User: What surface does this minibinder cover on its target, a RICIN domain-containing protein from Streptomyces?

Target: DSAGWLKNPAPAPGRVPSGVAGKCMDVNGANDADGTAVQTWSCGDSANQYWSAYTDGTLRSLGKCLDAAGGATANGTKVQLWACHGGSNQKWEPYNGSYRNPASGRCLDVPGPPTADDTHLVLCDCNGGSNQKSPTLTTAGT

Starting binder: KNYEKDDREIFRRAYEKFVKKNPELKSIEAMRAKAEEFREIFLKEFKKFFKEKGLSEEDYKKQLKKFKEYTADDLILLGVFYYDKYKKQ

A model of the two together, with the target as the first chain:
Amino acid sequence: DSAGWLKNPAPAPGRVPSGVAGKCMDVNGANDADGTAVQTWSCGDSANQYWSAYTDGTLRSLGKCLDAAGGATANGTKVQLWACHGGSNQKWEPYNGSYRNPASGRCLDVPGPPTADDTHLVLCDCNGGSNQKSPTLTTAGT
Amino acid sequence: KNYEKDDREIFRRAYEKFVKKNPELKSIEAMRAKAEEFREIFLKEFKKFFKEKGLSEEDYKKQLKKFKEYTADDLILLGVFYYDKYKKQ
């Protein structure tokens, strides 16, 4: 509706499956340090696999933001956990079943066809493939 | 940086009180149903911690503003995270 997103409220946090069967977006080792890799990992009931989509365009886990490393925009740029600062490399929008970073024009991507845990997510040109599909986390009250 | 160690302790105290009051809650999803109760406990522990440490009024306001950025759901997720990560050390 024309009311748009409420400023600040987030939907209930939930796990974000990667689109690789049985895998979820995971903050590596449940480590909340800036620069910690965001990866695929077998889905479990742990806080480091819960992500909230905030109305400011951020995706958050463990009190920090999903972040394209170094503010880089190229294909292959690693995606990490970093303290929220409002920068364009921390903005993500739902896009055709995936998440797109508008500043780069690229999507969140599980590189290659991995069948194992521990695959670091990257930016990649949006292609609609299964390695870019995530279940959507809807923003509450929109 | 100094705030992260303080944050760990405040969340640990709040989480311990929360689970003592709610011993039947065994999953993150169950705990999220009581996220507002956790927020209330957390804010009381935060205020108590502020007095114990003698933090300045400016530090108190800065830390309170930081915590107000979180939803109750995210606060309890942080509680679970800090308790699991740092209790075992």
């Amino acid at each position: 509706d024309s009311a748009g997103w409420l400023k600040n409220p987030a939907p209930a946090p939930g796990r974000v499956p990667s689109g690789v069967a049985g895998k979820c977006m995971d903050v590596n080792g449940a480590n909340d340090a800036d620069g910690t890799a965001v990866q695929t990992w077998s889905c479990g009931d742990s806080a480091n696999q819960y992500w909230s989509a905030y109305t400011d365009g951020t995706l958050r886990s463990l009190g920090k933001c999903l972040d394209a490393a170094g503010g880089a925009t190229a294909n292959g740029t690693k995606v990490q956990l970093w303290a929220c600062h409002g920068g364009s490399n921390q903005k993500w929008e739902p896009y055709n079943g995936s998440y797109r970073n508008p500043a780069s024009g690229r999507c969140l991507d599980v590189p290659g066809p991995p069948t194992a845990d521990d695959t670091h997510l990257v930016l990649c040109d949006c292609n609609g493939g299964s390695n870019q599909k995530s279940p959507t986390l809807t923003t509450a009250g929109t | 940086k100094n705030y992260e160690k303080d944050d760990r302790e405040i969340f640990r105290r709040a989480y311990e009180k929360f689970v003592k009051k709610n011993p039947e809650l065994k999953s993150i999803e169950a705990m999220r149903a009581k996220a507002e109760e956790f927020r209330e406990i957390f804010l009381k522990e935060f205020k108590k911690f502020f007095k114990e440490k003698g933090l300045s009024e400016e530090d108190y306001k800065k830390q309170l503003k930081k915590f107000k950025e979180y939803t109750a759901d995210d606060l309890i997720l942080l509680g679970v995270f800090y308790y699991d990560k740092y209790k075992k050390q």

Reply: Mostly loops, along with a strand bearing target S52 and Y54, against which the binder sets its second and fourth helices. All structures and binding effects here are computed, not measured.

User: Binder T71, in a loop, only grazes target A10 and Y54. What does T71Y do?

Reply: The candidate scores far above the start and becomes the current lead. Y71 lies against target L6, K7, P9, S52 and Y54, hydrogen-bonds to target A53's backbone, and bonds to target Y54 through its own backbone. The ring probably fills space that threonine leaves empty.

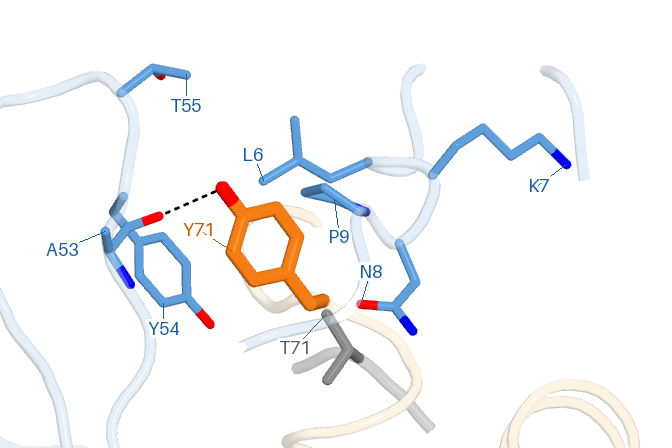
T71Y near target L6, A53 and Y54, with the old side chain gray, the new orange and the target blue. Each close-up shows one of several predicted models, with close polar atoms joined by dashes; a bond that most other predictions lack is treated as absent in the text.

User: Binder S27 brushes target D45, R39 rests on target W5, and F81 meets target A30, D32 and L62. How about S27T, R39M and F81H?

Reply: This is a better predicted binder, so all three carry forward. Those contacts persist, and H81 adds a hydrogen bond to target D32. A polar ring may suit that carboxylate, though this candidate cannot separate the changes.

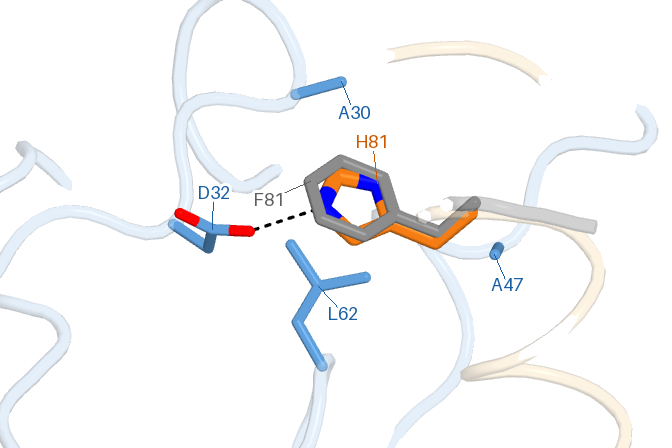
F81H beside target A30, D32 and L62.

User: Binder D73 touches target N8 and bonds to its backbone. And D73A?

Reply: It scores below the current lead. Alanine meets target P13 instead, and binder Y71 loses target K7, N8 and P9. The aspartate's bond may hold that loop against the tyrosine.

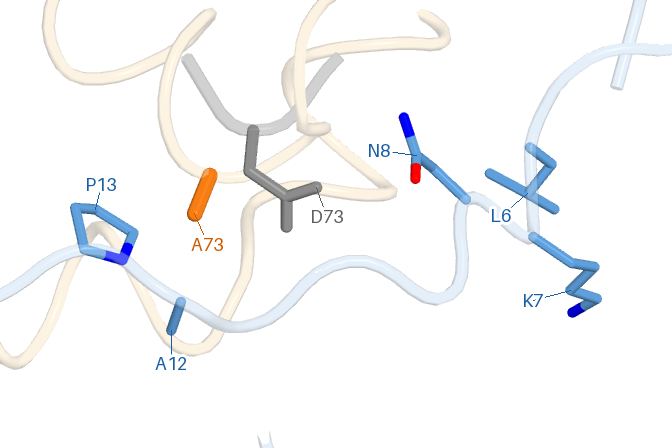
D73A near target N8 and P13.

User: What of T27D, Y70G and Y86E? Binder T27 skims target D45, Y70 contacts target R60 and bonds to target G63's backbone, and Y86 bonds to target D32.

Reply: Together they are predicted to bind worse. D27 stays peripheral, G70 makes only glancing contact, and E86 has no stable partner. Losing the tyrosines' bonds, or placing an acid near target D32, could be responsible.

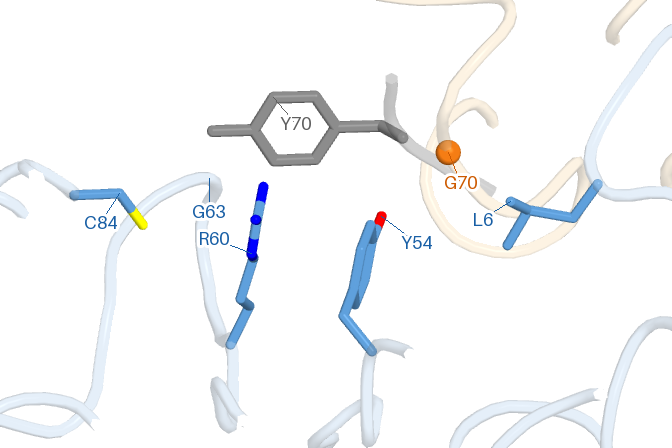
Y70G near target R60 and G63.

User: Binder Y71 spans target L6 through P9, S52 and Y54. What happens on reverting it with Y71T?

Reply: The result is a far poorer predicted binder. Threonine scarcely reaches target Y54, and binder A72 loses its backbone bond to target L6, supporting the idea that the ring anchors this region.

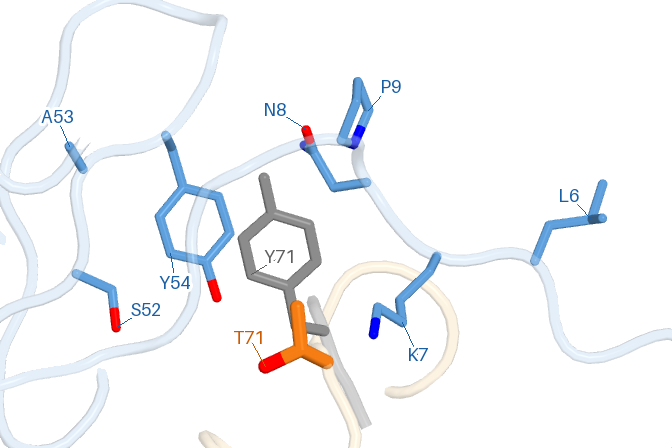
Y71T among target L6, S52 and Y54.

User: Binder E40 and L43 lack steady contacts, L75 touches target W5, and Y71 bonds to target A53. How do E40P, L43F, Y71F and L75A fare?

Reply: They score below the current lead. F71 retains most of the packing but loses the bond to target A53, while A75 still reaches target W5. The missing hydroxyl may matter, but so may a proline in the second helix.

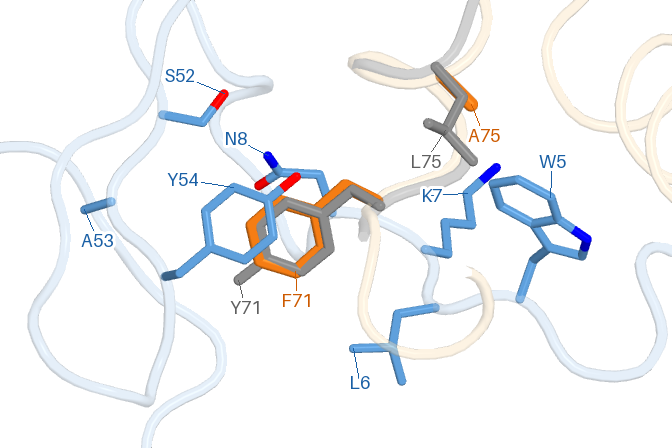
Y71F and L75A near target W5, A53 and Y54.

User: Binder H81 hydrogen-bonds to target D32. What about H81F alone?

Reply: It is predicted to bind worse. Phenylalanine touches the same neighbors without that bond, suggesting that histidine's polarity contributes beyond its shape.

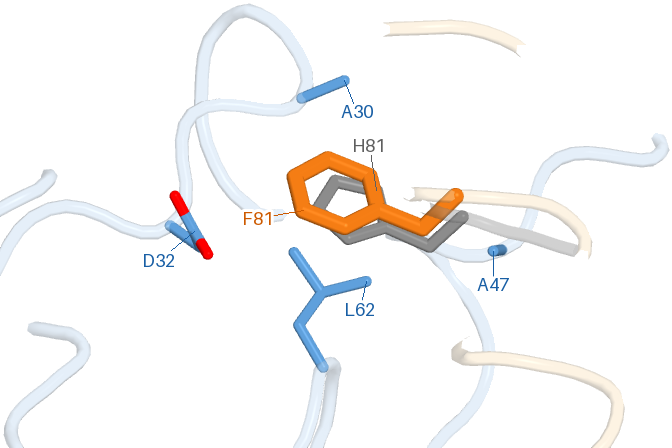
H81F beside target A30, D32 and L62.

User: Binder E4 sits near like-charged target D32, E36 pairs with target K7, and Y70 and A72 bond to the backbone at target G63 and L6. What follows from E4Q, E36N, Y70F and A72F?

Reply: The candidate scores far below the current lead. Q4 has no lasting contact, and the salt bridge and those hydrogen bonds disappear. F72 meets target N8 while binder Y71 loses target L6 and K7, so crowding is one possible cause among several.

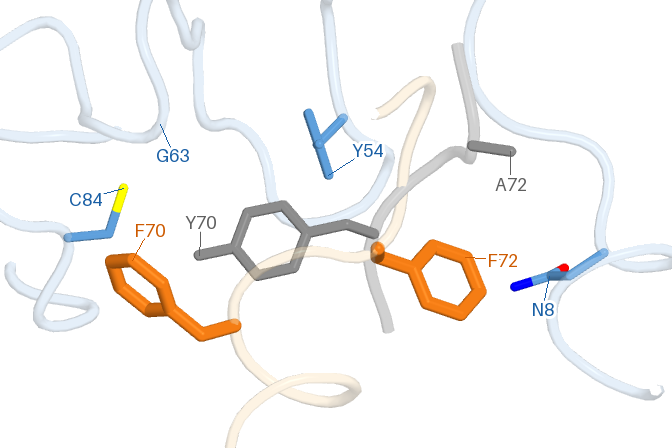
Y70F and A72F near target N8 and G63, with the old binder overlaid on the new pose.

User: Binder R32 lightly touches target N8, A12 and Y50. And R32E?

Reply: That is predicted to bind far worse. Glutamate grazes target P13 and Y50. Such faint contacts do not explain the drop, though negative charge may be unwelcome here.

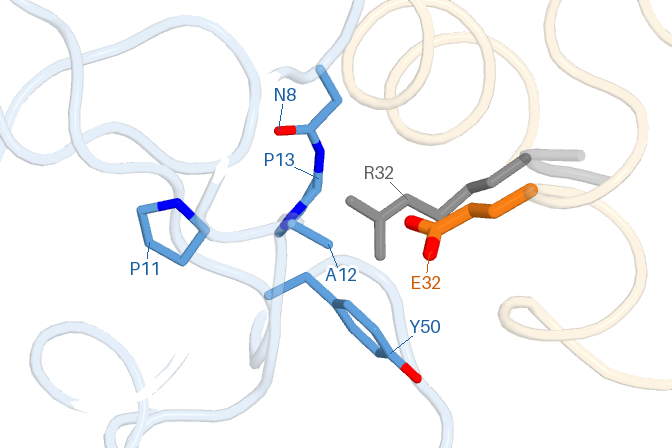
R32E near target P13 and Y50.

User: Binder R8 and E36 form salt bridges with target D32 and K7, L64 rests on target W5, and E69 brushes target L6, Y54 and R60. How about R8H, E36D, L64E and E69F?

Reply: They make a poorer predicted binder. H8, D36 and E64 hold no steady contacts, and F69 remains marginal. Lost charge pairing or lost cover for target W5 could account for it.

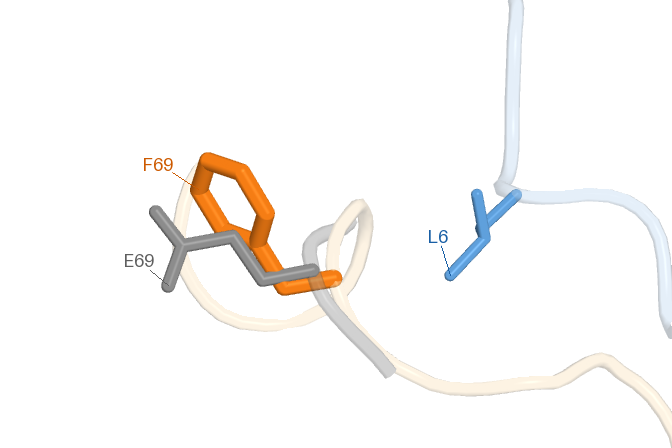
E69F beside target L6.

User: What about R32V, D73E and K85Y? Binder R32 skims target N8, A12 and Y50, while binder D73 and K85 bond to the backbone at target N8 and G29.

Reply: This candidate scores below the current lead. V32 grazes target A12 and P13, E73 shifts to target P13, and Y85 finds no stable partner. The missing hydrogen bonds are a plausible cause.

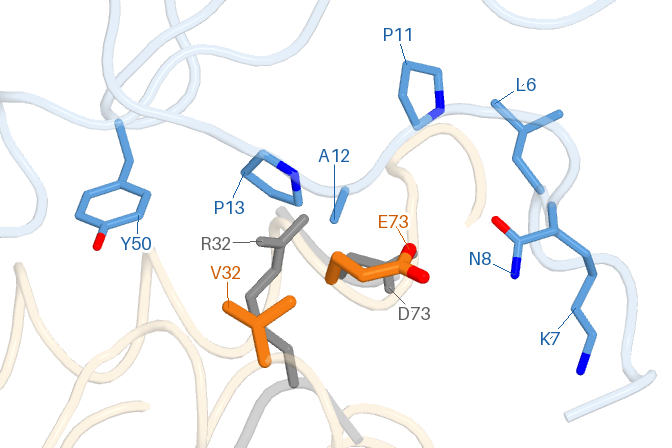
R32V and D73E near target N8, A12 and P13.

User: Binder R32 makes only light contact, L43 has no steady partner, and L78 lies against target L62 and G63. What do R32S, L43D and L78S do?

Reply: They score far below the current lead. The binder cannot be placed reliably, so its new contacts are unknown. Replacing leucines with polar residues might weaken the interface or the binder's own fold.

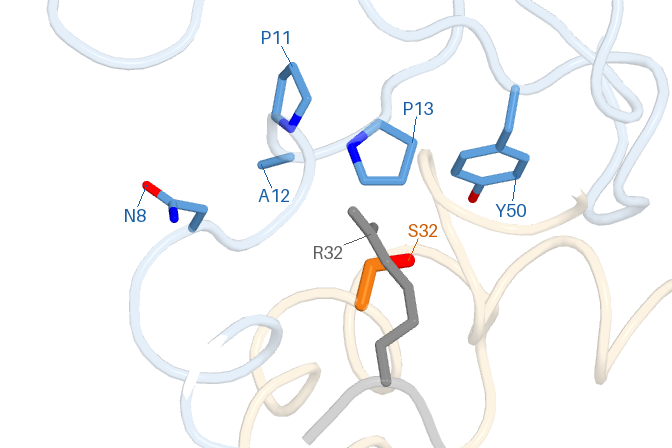
R32S with target N8, A12 and Y50.

User: And R32L, Y60F, A72I and I76L? Binder R32 brushes target N8, A12 and Y50, A72 shares a backbone bond with target L6, and binder Y60 and I76 lack steady contacts.

Reply: The candidate is predicted to bind better and becomes the current lead. L32 settles against target Y50, and I72 reaches target W5 while keeping the backbone bond. The second helix also gains contact with target D1 and S2. Hydrophobic packing on those aromatic rings probably helps, although binder F60 and L76, still off the interface, could act indirectly.

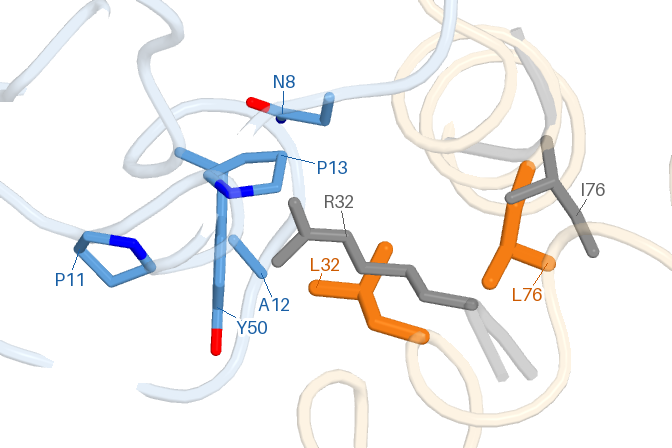
R32L and I76L with target P13 and Y50.

User: Binder H81 touches target A30 and L62 and bonds to target D32. How does H81M do?

Reply: It is a poorer predicted binder. Methionine still meets target D32 and L62, but neither it nor binder Y86 bonds to the aspartate. As with phenylalanine, packing alone seems a weaker substitute.

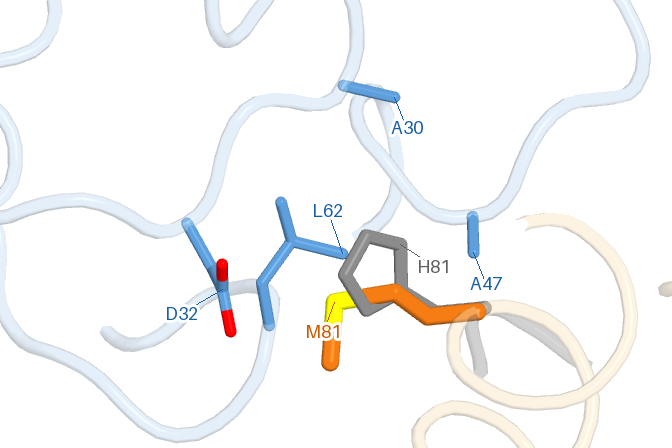
H81M beside target A30, D32 and L62.

User: Binder L32 rests on target Y50, while binder E40 and K85 bond to the backbone at target D1 and G29. What of L32I, E40M and K85R?

Reply: They score about level with the current lead, which stays. I32 keeps target Y50, M40 loses its bond, and R85 keeps its own while adding target A30 and N31. Gains and losses may cancel, or each may be minor.

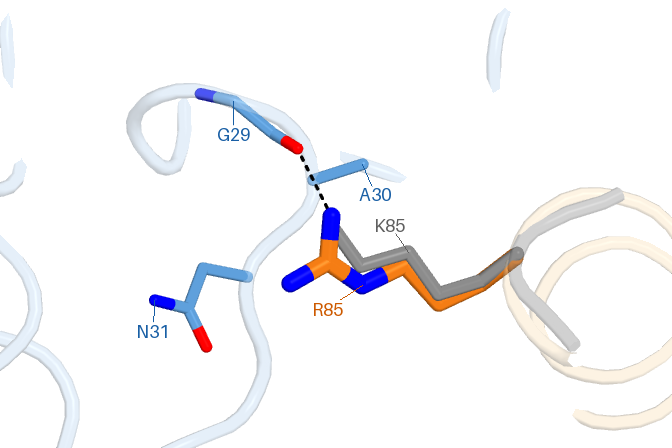
K85R beside target G29, A30 and N31.

User: Binder D74 hydrogen-bonds to target S52 and Y54. What does D74Q do?

Reply: It is predicted to bind far worse. Glutamine keeps target Y54 but loses target S52, and binder E40 and Y70 lose their bonds too. The short carboxylate probably bridges the strand's hydroxyls in a way the longer amide cannot.

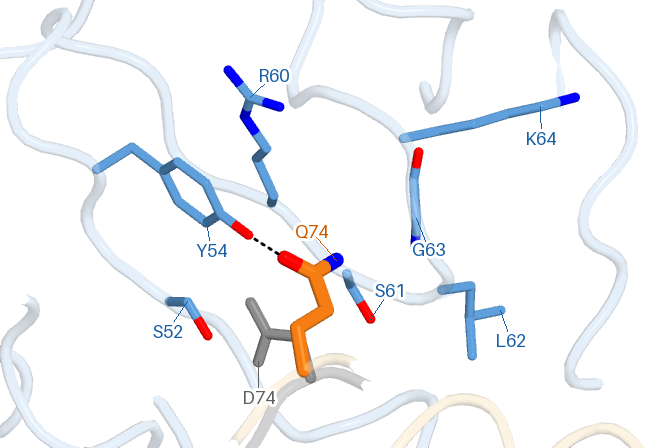
D74Q near target S52 and Y54.

User: Which design is best overall?

Reply: The one carrying S27T, R32L, R39M, Y60F, T71Y, A72I, I76L and F81H. It is predicted to bind far better than the start, with a confidently modelled interface.

Its sequence: KNYEKDDREIFRRAYEKFVKKNPELKTIEAMLAKAEEFMEIFLKEFKKFFKEKGLSEEDFKKQLKKFKEYYIDDLLLLGVHYYDKYKKQ

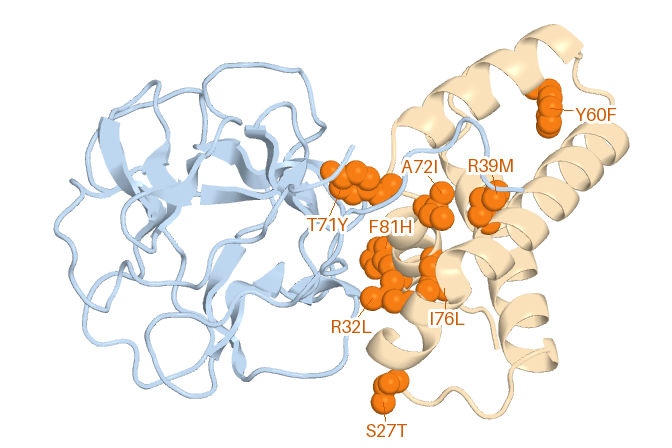
The final complex, with the target pale blue, the binder pale orange and changed side chains as orange spheres.

User: What does this target want from a binder?

Reply: The predictions most strongly favor tyrosine at binder position 71, between the target's L6 loop and Y54 strand, and aspartate at binder 74, bridging target S52 and Y54. Single changes also support binder D73 near target N8, and binder H81 as a hydrogen-bond partner for target D32.

With less certainty, since these changes come in groups, they favor leucine or isoleucine at binder 32 against target Y50, hydrophobic side chains around target W5 and L62, and tyrosines at binder 70 and 86. They disfavor glutamate at binder 32, shrinking binder Y71, and replacements that give up the hydrogen bonds of binder D74 or H81.